The target was an SseB family protein from Streptomyces, possibly a single domain of it: MNTPDKNRPAAAQAALDTLAVDAADSDALDTLAGSEVLVPVPDDVTEEEATNPTTVALPVLEQPDGEQTVPVFTSETEMSDLLPFVSRYRLVPLGALASQWPTGDLTLSIDAASPHGLTLNSDGVRTLLAR

The starting binder was an antibody Fv, numbered sequentially along each chain: VH: EVTLKESGPALVKPTQTLTLTCTFSGFSPPITPLYIGWIRQPPGKALEWLANITQSDEKYYNPSLKNRLTISKDTSKNQVVLTMTNMDPVDTATYYCARFTFALFGVWGQGTMVTVSS VL: DIQMTQSPSSLSASVGDRVTITCLASEDIDNYLAWYQQKPGKAPKLLIYAASLLWSGVPSRFSGSGSGTDYTLTISSLQPEDFATYYCQQFYTKPWTFGGGTKVEIK

The predicted pose of the binder on its target:
Amino acid sequence: MNTPDKNRPAAAQAALDTLAVDAADSDALDTLAGSEVLVPVPDDVTEEEATNPTTVALPVLEQPDGEQTVPVFTSETEMSDLLPFVSRYRLVPLGALASQWPTGDLTLSIDAASPHGLTLNSDGVRTLLAR
Amino acid sequence: EVTLKESGPALVKPTQTLTLTCTFSGFSPPITPLYIGWIRQPPGKALEWLANITQSDEKYYNPSLKNRLTISKDTSKNQVVLTMTNMDPVDTATYYCARFTFALFGVWGQGTMVTVSS
Amino acid sequence: DIQMTQSPSSLSASVGDRVTITCLASEDIDNYLAWYQQKPGKAPKLLIYAASLLWSGVPSRFSGSGSGTDYTLTISSLQPEDFATYYCQQFYTKPWTFGGGTKVEIK
Repeated sequence: MNTPDKNRPAAAQAALDTLAVDAADSDALDTLAGSEVLVPVPDDVTEEEATNPTTVALPVLEQPDGEQTVPVFTSETEMSDLLPFVSRYRLVPLGALASQWPTGDLTLSIDAASPHGLTLNSDGVRTLLAR
Repeated sequence: EVTLKESGPALVKPTQTLTLTCTFSGFSPPITPLYIGWIRQPPGKALEWLANITQSDEKYYNPSLKNRLTISKDTSKNQVVLTMTNMDPVDTATYYCARFTFALFGVWGQGTMVTVSS
Repeated sequence: DIQMTQSPSSLSASVGDRVTITCLASEDIDNYLAWYQQKPGKAPKLLIYAASLLWSGVPSRFSGSGSGTDYTLTISSLQPEDFATYYCQQFYTKPWTFGGGTKVEIK
């Protein structure tokens, strides 16, 4: 039995491992862009706000130096390792997220709690993942 | 870069109403949603959470001050406003606005000192 | 309301010392605990969240531990820039409440 909606992270995480060695690997970028990622939803927002298809509320974390980062994850385990108190998320194809990436200096981090974690500035998101 | 700046009177007389404004920049609601709270600190004392407002206009108040506090936003001006009625000398404090994400206050304004005396 | 009790209220230490600060919650807060650093005349800065996780850009000499009602902030080797007041905060239930603070001073 094939269970394609289990959000199995093996392909996405293998792509991240490849990109850690060769940041321009085209096959790994294609694989990563086609992967669904978990986009966290804060617990203190309403269910209507959390599921609103017409409003894209990105979970922005501000770094101490003022840099803004959106954390996304390849699995629930990866999310709970960085944000253990967050229980809700949206599944979004990473390439689709990248294609709609806002202008300005907004960084994307993928699996930031893990050694395979990848961080891209806004130019990197748009040029490498919007496929 | 996210910045927050508090503005309002430095001196308020007892019984008067305090109005404080938090002006924000460096993020763009609703895409990078508005989550702003107010915290105060009396001189030499602990921080006290006052109120939060969210992008969807949910408002939360410290119950010990609930009857005295009102929080609102004006997204056209990039502002969040806190109003506190019936000020008393014990309300003398530095008032901060801060942006919260996942219930964590990661970016704070510089704070504004409010003295309540006759 | 959940009461947060910090100890000690102040301590004196030298550069290189290991410093430990405790925070007791009046009820179980399930690791919904943050630590903030505040220098005189400045706004607080977030150091630790979820009891033990370092906020981005925070030096690894800071660590948090604990569970339930008992939590600890540790600075493994105190640096000159670490002399400040430290606050714990629970974010388990509103009203969100802070500890009374621990002032770390130069010996």

Every structure and binding outcome described here came from prediction rather than measurement.

## Round 1: VH Phe100 and VL Ala50

VH F100Y + VL A50W was predicted to be highly unfavorable for binding. VH Phe100 had only grazed target Asp44, while VL Ala50 had rested against target Pro84 and Phe85. The variant could not be placed reliably on the target. Tryptophan may have been too bulky for a space that suited alanine, although the accompanying mutation could also have contributed. The starting design remained the current lead.

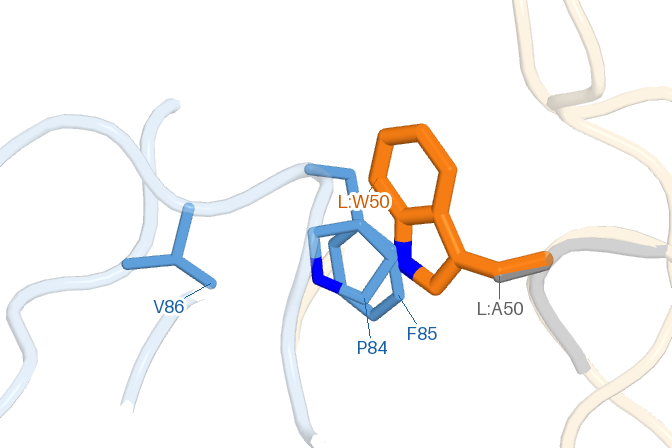
VL A50W is shown near target Pro84, Phe85 and Val86, with the old side chain gray, the new one orange and the target residues blue. Here and below, any dashes link polar atoms that lie close in one sampled model; the text follows the consensus of the predictions, so the two can differ.

## Round 2: VL Tyr49 and Phe91

Predicted engagement of the target by the VL Y49F + F91H variant waned sharply. Both original rings had packed against target Phe85, and VL Tyr49 had also hydrogen-bonded to the backbone of target Leu82. No dependable binding pose emerged. Removing a hydroxyl and making the other ring more polar plausibly disturbed this patch, and the pair was dropped.

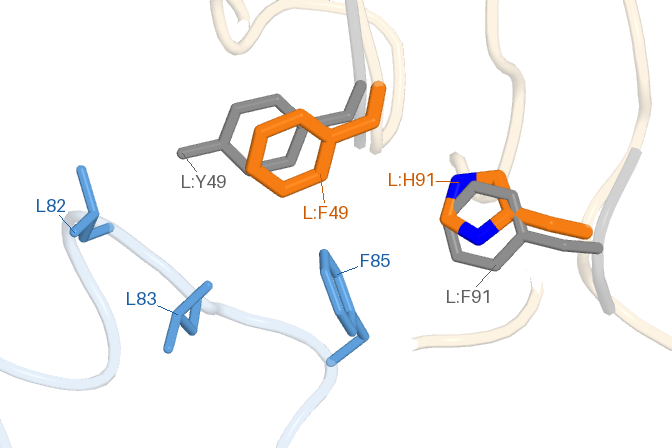
VL Y49F + F91H is shown with target Leu82, Leu83 and Phe85.

## Round 3: VH Ile31 and VL Ser56

Carrying VH I31T + VL S56T, the antibody was expected to bind more weakly than the current lead. VH Ile31 had met target Leu58 through packing and a backbone hydrogen bond, and VL Ser56 had hydrogen-bonded to target Gln63. The new contacts were uncertain, but threonine may have offered the target leucine too little nonpolar surface. Neither mutation was kept.

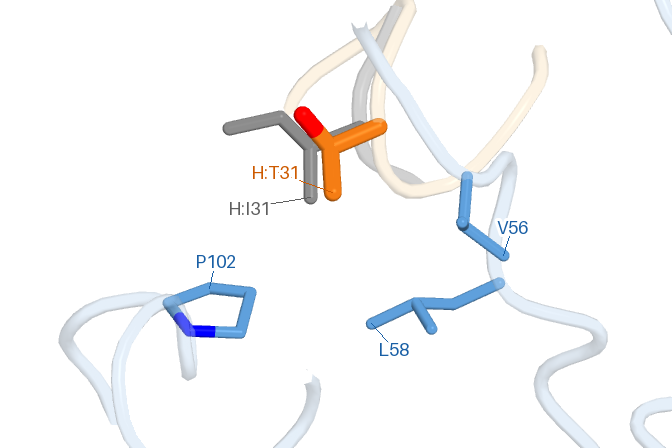
VH I31T is shown with target Val56, Leu58 and Pro102.

## Round 4: VH Thr32 and VL Trp55

VH T32M + VL W55E was computed to be unfavorable for binding and was set aside. VH Thr32 had touched target Val60, and VL Trp55 had covered target Leu61 and Pro64. The variant had no trustworthy pose. One possible cause was the exchange of a broad aromatic ring for a charge beside nonpolar residues.

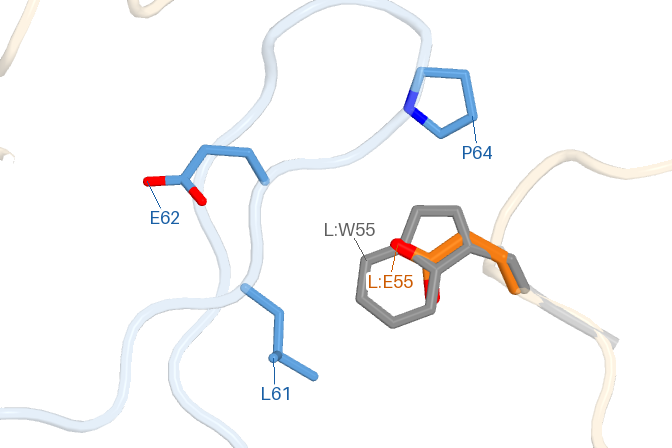
VL W55E is shown with target Leu61, Glu62 and Pro64.

## Round 5: VH Tyr35 and Glu58

Modelled engagement fell steeply with VH Y35K + E58D, so the current lead stood. VH Tyr35 had leaned on target Val45, and VH Glu58 on target Thr46. Losing the ring and shortening the acid may have removed that packing, though the variant's placement was too uncertain to tell.

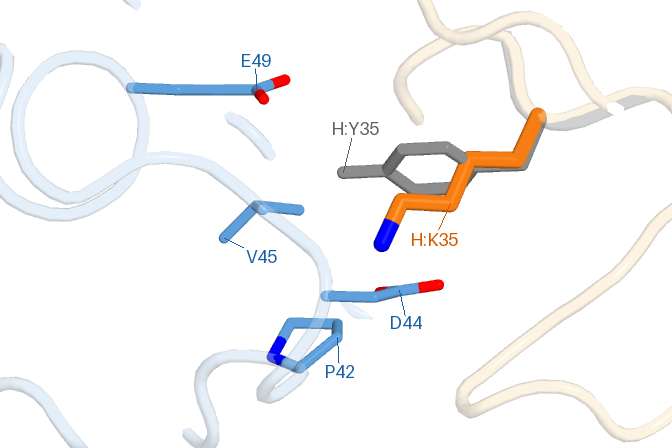
VH Y35K is shown with target Pro42, Asp44, Val45 and Glu49.

## Round 6: VH Arg99 and Thr101

With VH R99N + T101L, the antibody was predicted to be a far weaker binder than the current lead. In CDR-H3, Arg99 had formed a salt bridge with target Glu62, and Thr101 had hydrogen-bonded to the backbone of target Val60. Asparagine lacked the charge and leucine the hydroxyl, which may explain why no reliable pose was found. Both mutations were discarded.

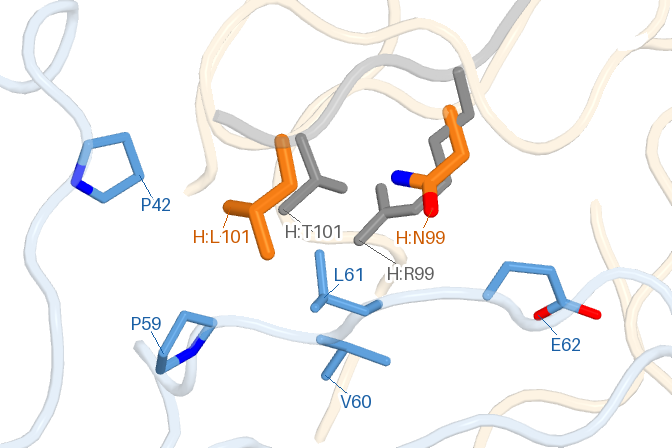
VH R99N + T101L is shown with target Pro42, Pro59, Val60, Leu61 and Glu62.

## Round 7: VH Pro33 and VL Tyr49

VH P33L + VL Y49F was strongly unfavorable for predicted binding and was not retained. VH Pro33 had sat against target Ala57 and Leu58, and the variant's contacts could not be established. As in round 2, suspicion fell on losing the hydrogen bond from VL Tyr49 to target Leu82, but Y49F was never tested alone.

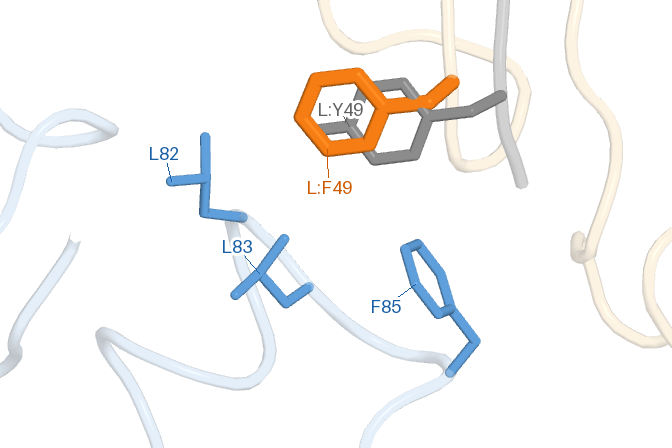
VL Y49F is shown with target Leu82, Leu83 and Phe85.

## Round 8: VH Gly26 and Leu104

Computed engagement by the VH G26L + L104Y variant dropped greatly, leaving the current lead in place. The backbone of VH Gly26 had hydrogen-bonded to target Gln68, while VH Leu104 had scarcely reached target Phe85. These sparse contacts did not explain so large a loss, and the variant gave no credible pose to inspect.

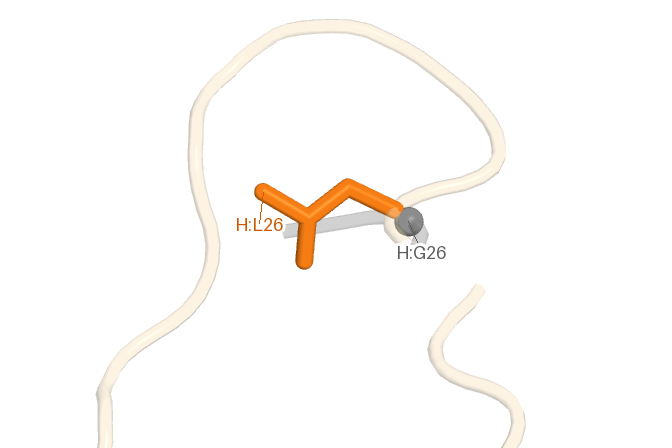
VH G26L is shown with no target residue close enough to be drawn.

## Round 9: VH Pro33 and Ser56

Carrying VH P33I + S56Y, the antibody was expected to bind more strongly, and it became the current lead. VH Ile33 kept the proline's contacts with target Ala57 and Leu58 and added target Pro42 and Pro59. It also formed a backbone-to-backbone hydrogen bond with target Leu58, plausibly because replacing proline supplied an amide hydrogen. VH Tyr56 gave up the serine's hydrogen bond to target Glu49 but packed against both that residue and target Val45.

Elsewhere, VH Tyr35 shifted from target Val45 to Asp44, which also gained a salt bridge with VL Lys94. The gain could not be assigned to either mutation alone.

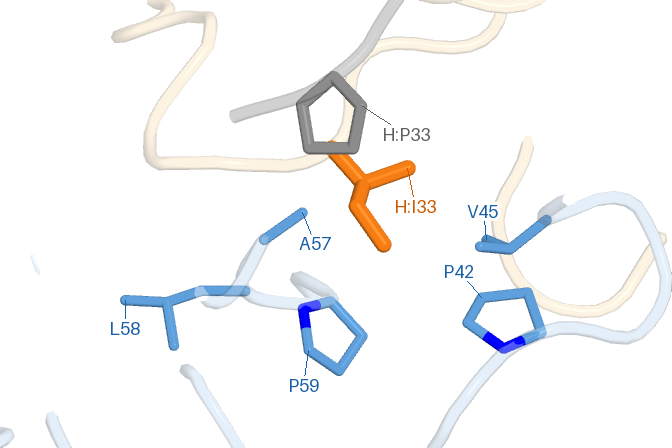
VH P33I is shown with target Pro42, Val45, Ala57, Leu58 and Pro59.

## Round 10: VH Tyr35 and Glu58

VH Y35K + E58D, now applied to the new lead, was again predicted to be highly unfavorable and was rejected. VH Tyr35 had been resting on target Asp44, with VH Glu58 still on target Thr46. Lysine might have seemed a natural partner for the target aspartate, yet no convincing pose resulted. A nearby opposite charge was apparently not enough to rescue this pair.

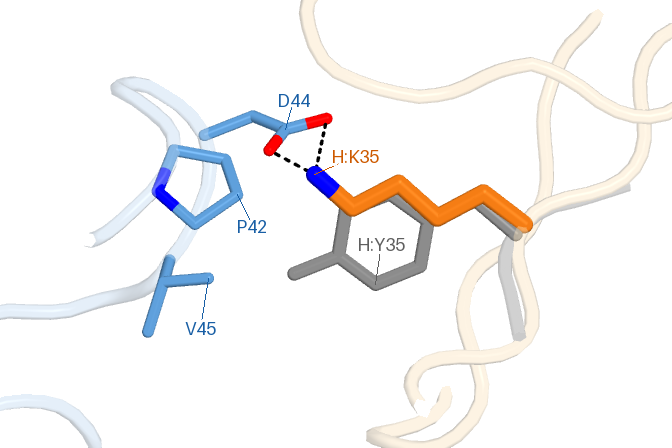
VH Y35K is shown with target Pro42, Asp44 and Val45.

## Round 11: VH Phe27 and Arg99

Predicted engagement by the VH F27S + R99W variant waned, and the current lead was kept. The antibody adopted a different pose. VH Phe27 had brushed target Glu62 and Gln68, whereas serine made no consistent contact. VH Arg99 had packed against target Val60 and formed a salt bridge with target Glu62, whereas tryptophan merely skimmed target Pro115. Together with round 6, this suggested that the salt bridge helped position the antibody.

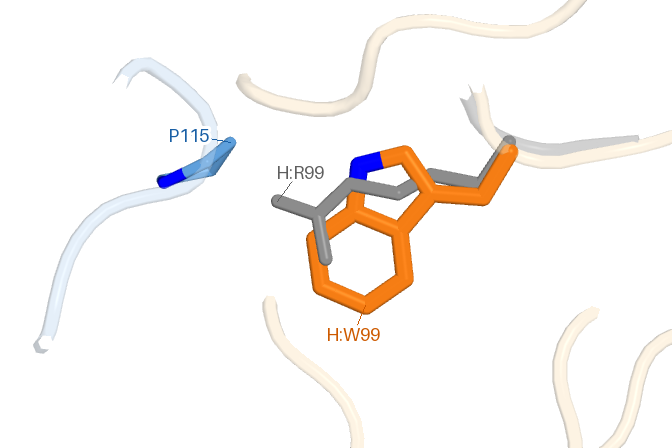
VH R99W is shown with target Pro115.

## Round 12: VH Tyr60 and VL Phe91

With VH Y60F + VL F91D, the antibody was modelled as a much weaker binder than the current lead. VH Tyr60 had made only marginal contact with target Asp44, while VL Phe91 had lain against target Phe85. The variant's pose was unresolved, but placing a carboxylate beside that aromatic ring seemed the likelier problem. Neither mutation went forward.

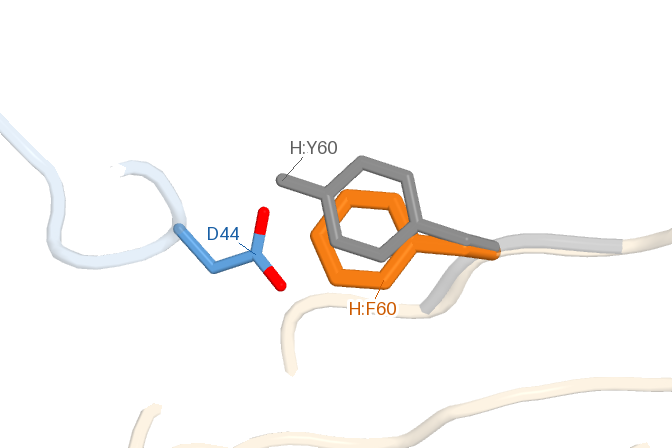
VH Y60F is shown with target Asp44.

## Round 13: VH Thr32 and Gly106

VH T32L + G106Q was predicted to be highly favorable for binding and joined the current lead. VH Thr32 had contacted target Val60 and Leu106, and leucine extended that packing to target Leu58. VH Gly106 had hardly touched target Glu62, whereas glutamine hydrogen-bonded to its backbone and packed against target Leu61. VH Leu34 also gained contact with target Val60, while VH Arg99 lost it and VH Gly26 lost its bond to target Gln68.

Fuller hydrophobic packing and the new hydrogen bond could both have helped. Methionine, also nonpolar, had fared worse at VH position 32 in round 4, perhaps because of its shape or its partner mutation.

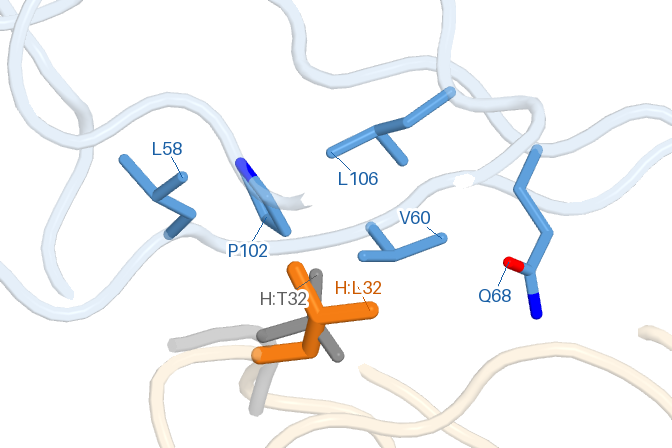
VH T32L is shown with target Leu58, Val60, Gln68, Pro102 and Leu106.

## Round 14: VH Glu58 and VL Tyr32

Modelled engagement intensified with VH E58R + VL Y32R, and both mutations were adopted. VH Arg58 preserved the contact with target Thr46 and added a salt bridge with target Glu49. The charge reversal plausibly suited this acidic patch in a way that the earlier aspartate could not.

VL Arg32, like the tyrosine before it, packed against target Phe85 and hydrogen-bonded to its backbone. The backbone of VH Phe27 also gained a hydrogen bond to target Gln68. The salt bridge was an appealing explanation, but neither arginine was tested separately.

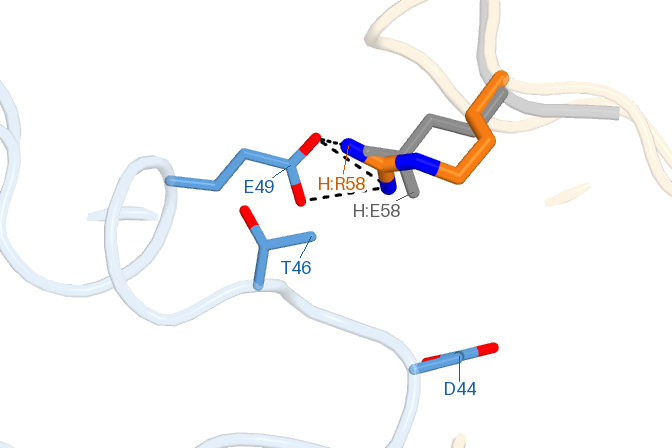
VH E58R is shown with target Asp44, Thr46 and Glu49.

## What the predictions favored

The best design carried VH T32L + P33I + S56Y + E58R + G106Q and VL Y32R. Its interface was modelled with confidence, and it was predicted to bind far better than the starting antibody.

Its sequence was: VH: EVTLKESGPALVKPTQTLTLTCTFSGFSPPILILYIGWIRQPPGKALEWLANITQYDRKYYNPSLKNRLTISKDTSKNQVVLTMTNMDPVDTATYYCARFTFALFQVWGQGTMVTVSS VL: DIQMTQSPSSLSASVGDRVTITCLASEDIDNRLAWYQQKPGKAPKLLIYAASLLWSGVPSRFSGSGSGTDYTLTISSLQPEDFATYYCQQFYTKPWTFGGGTKVEIK

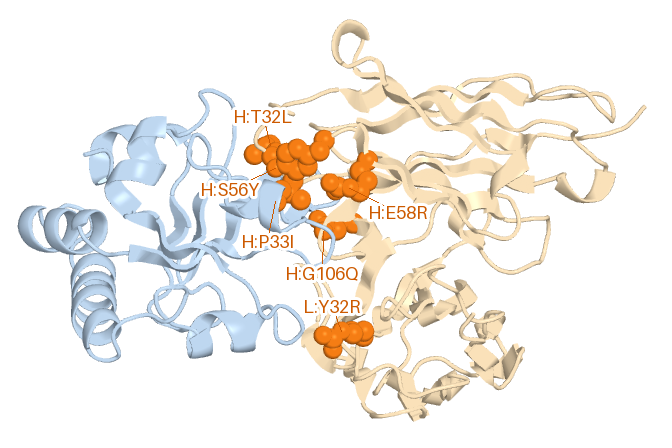
The whole final complex is shown with the target pale blue, the binder pale orange and the side chains that differ from the start as orange spheres.

The predictions favored close coverage of the target stretch from Ala57 to Glu62. Branched hydrophobic side chains at VH positions 31 to 34 packed along it, with backbone hydrogen bonds from positions 31 and 33. CDR-H3 supplied the polar partners: a positive charge at VH position 99 for target Glu62, and hydrogen-bonding side chains at VH positions 101 and 106 for the target backbone. VH Phe102, never mutated, lay in a broad nonpolar patch that included target Pro40, Leu61 and Phe85.

Around target Leu82 to Phe85, the preferred designs kept tyrosine at VL position 49, a small residue at 50 and a nonpolar ring at 91, while VL Trp55 covered target Leu61. Along target Asp44 to Glu49, they favored tyrosines at VH positions 35 and 56 and a positive charge at 58.

The predictions disfavored removing VH Arg99 or the hydroxyl of VL Tyr49, adding bulk at VL Ala50, and putting charges in place of VH Tyr35, VL Trp55 or VL Phe91. Because every round changed two residues, each of these single-position preferences remained an inference.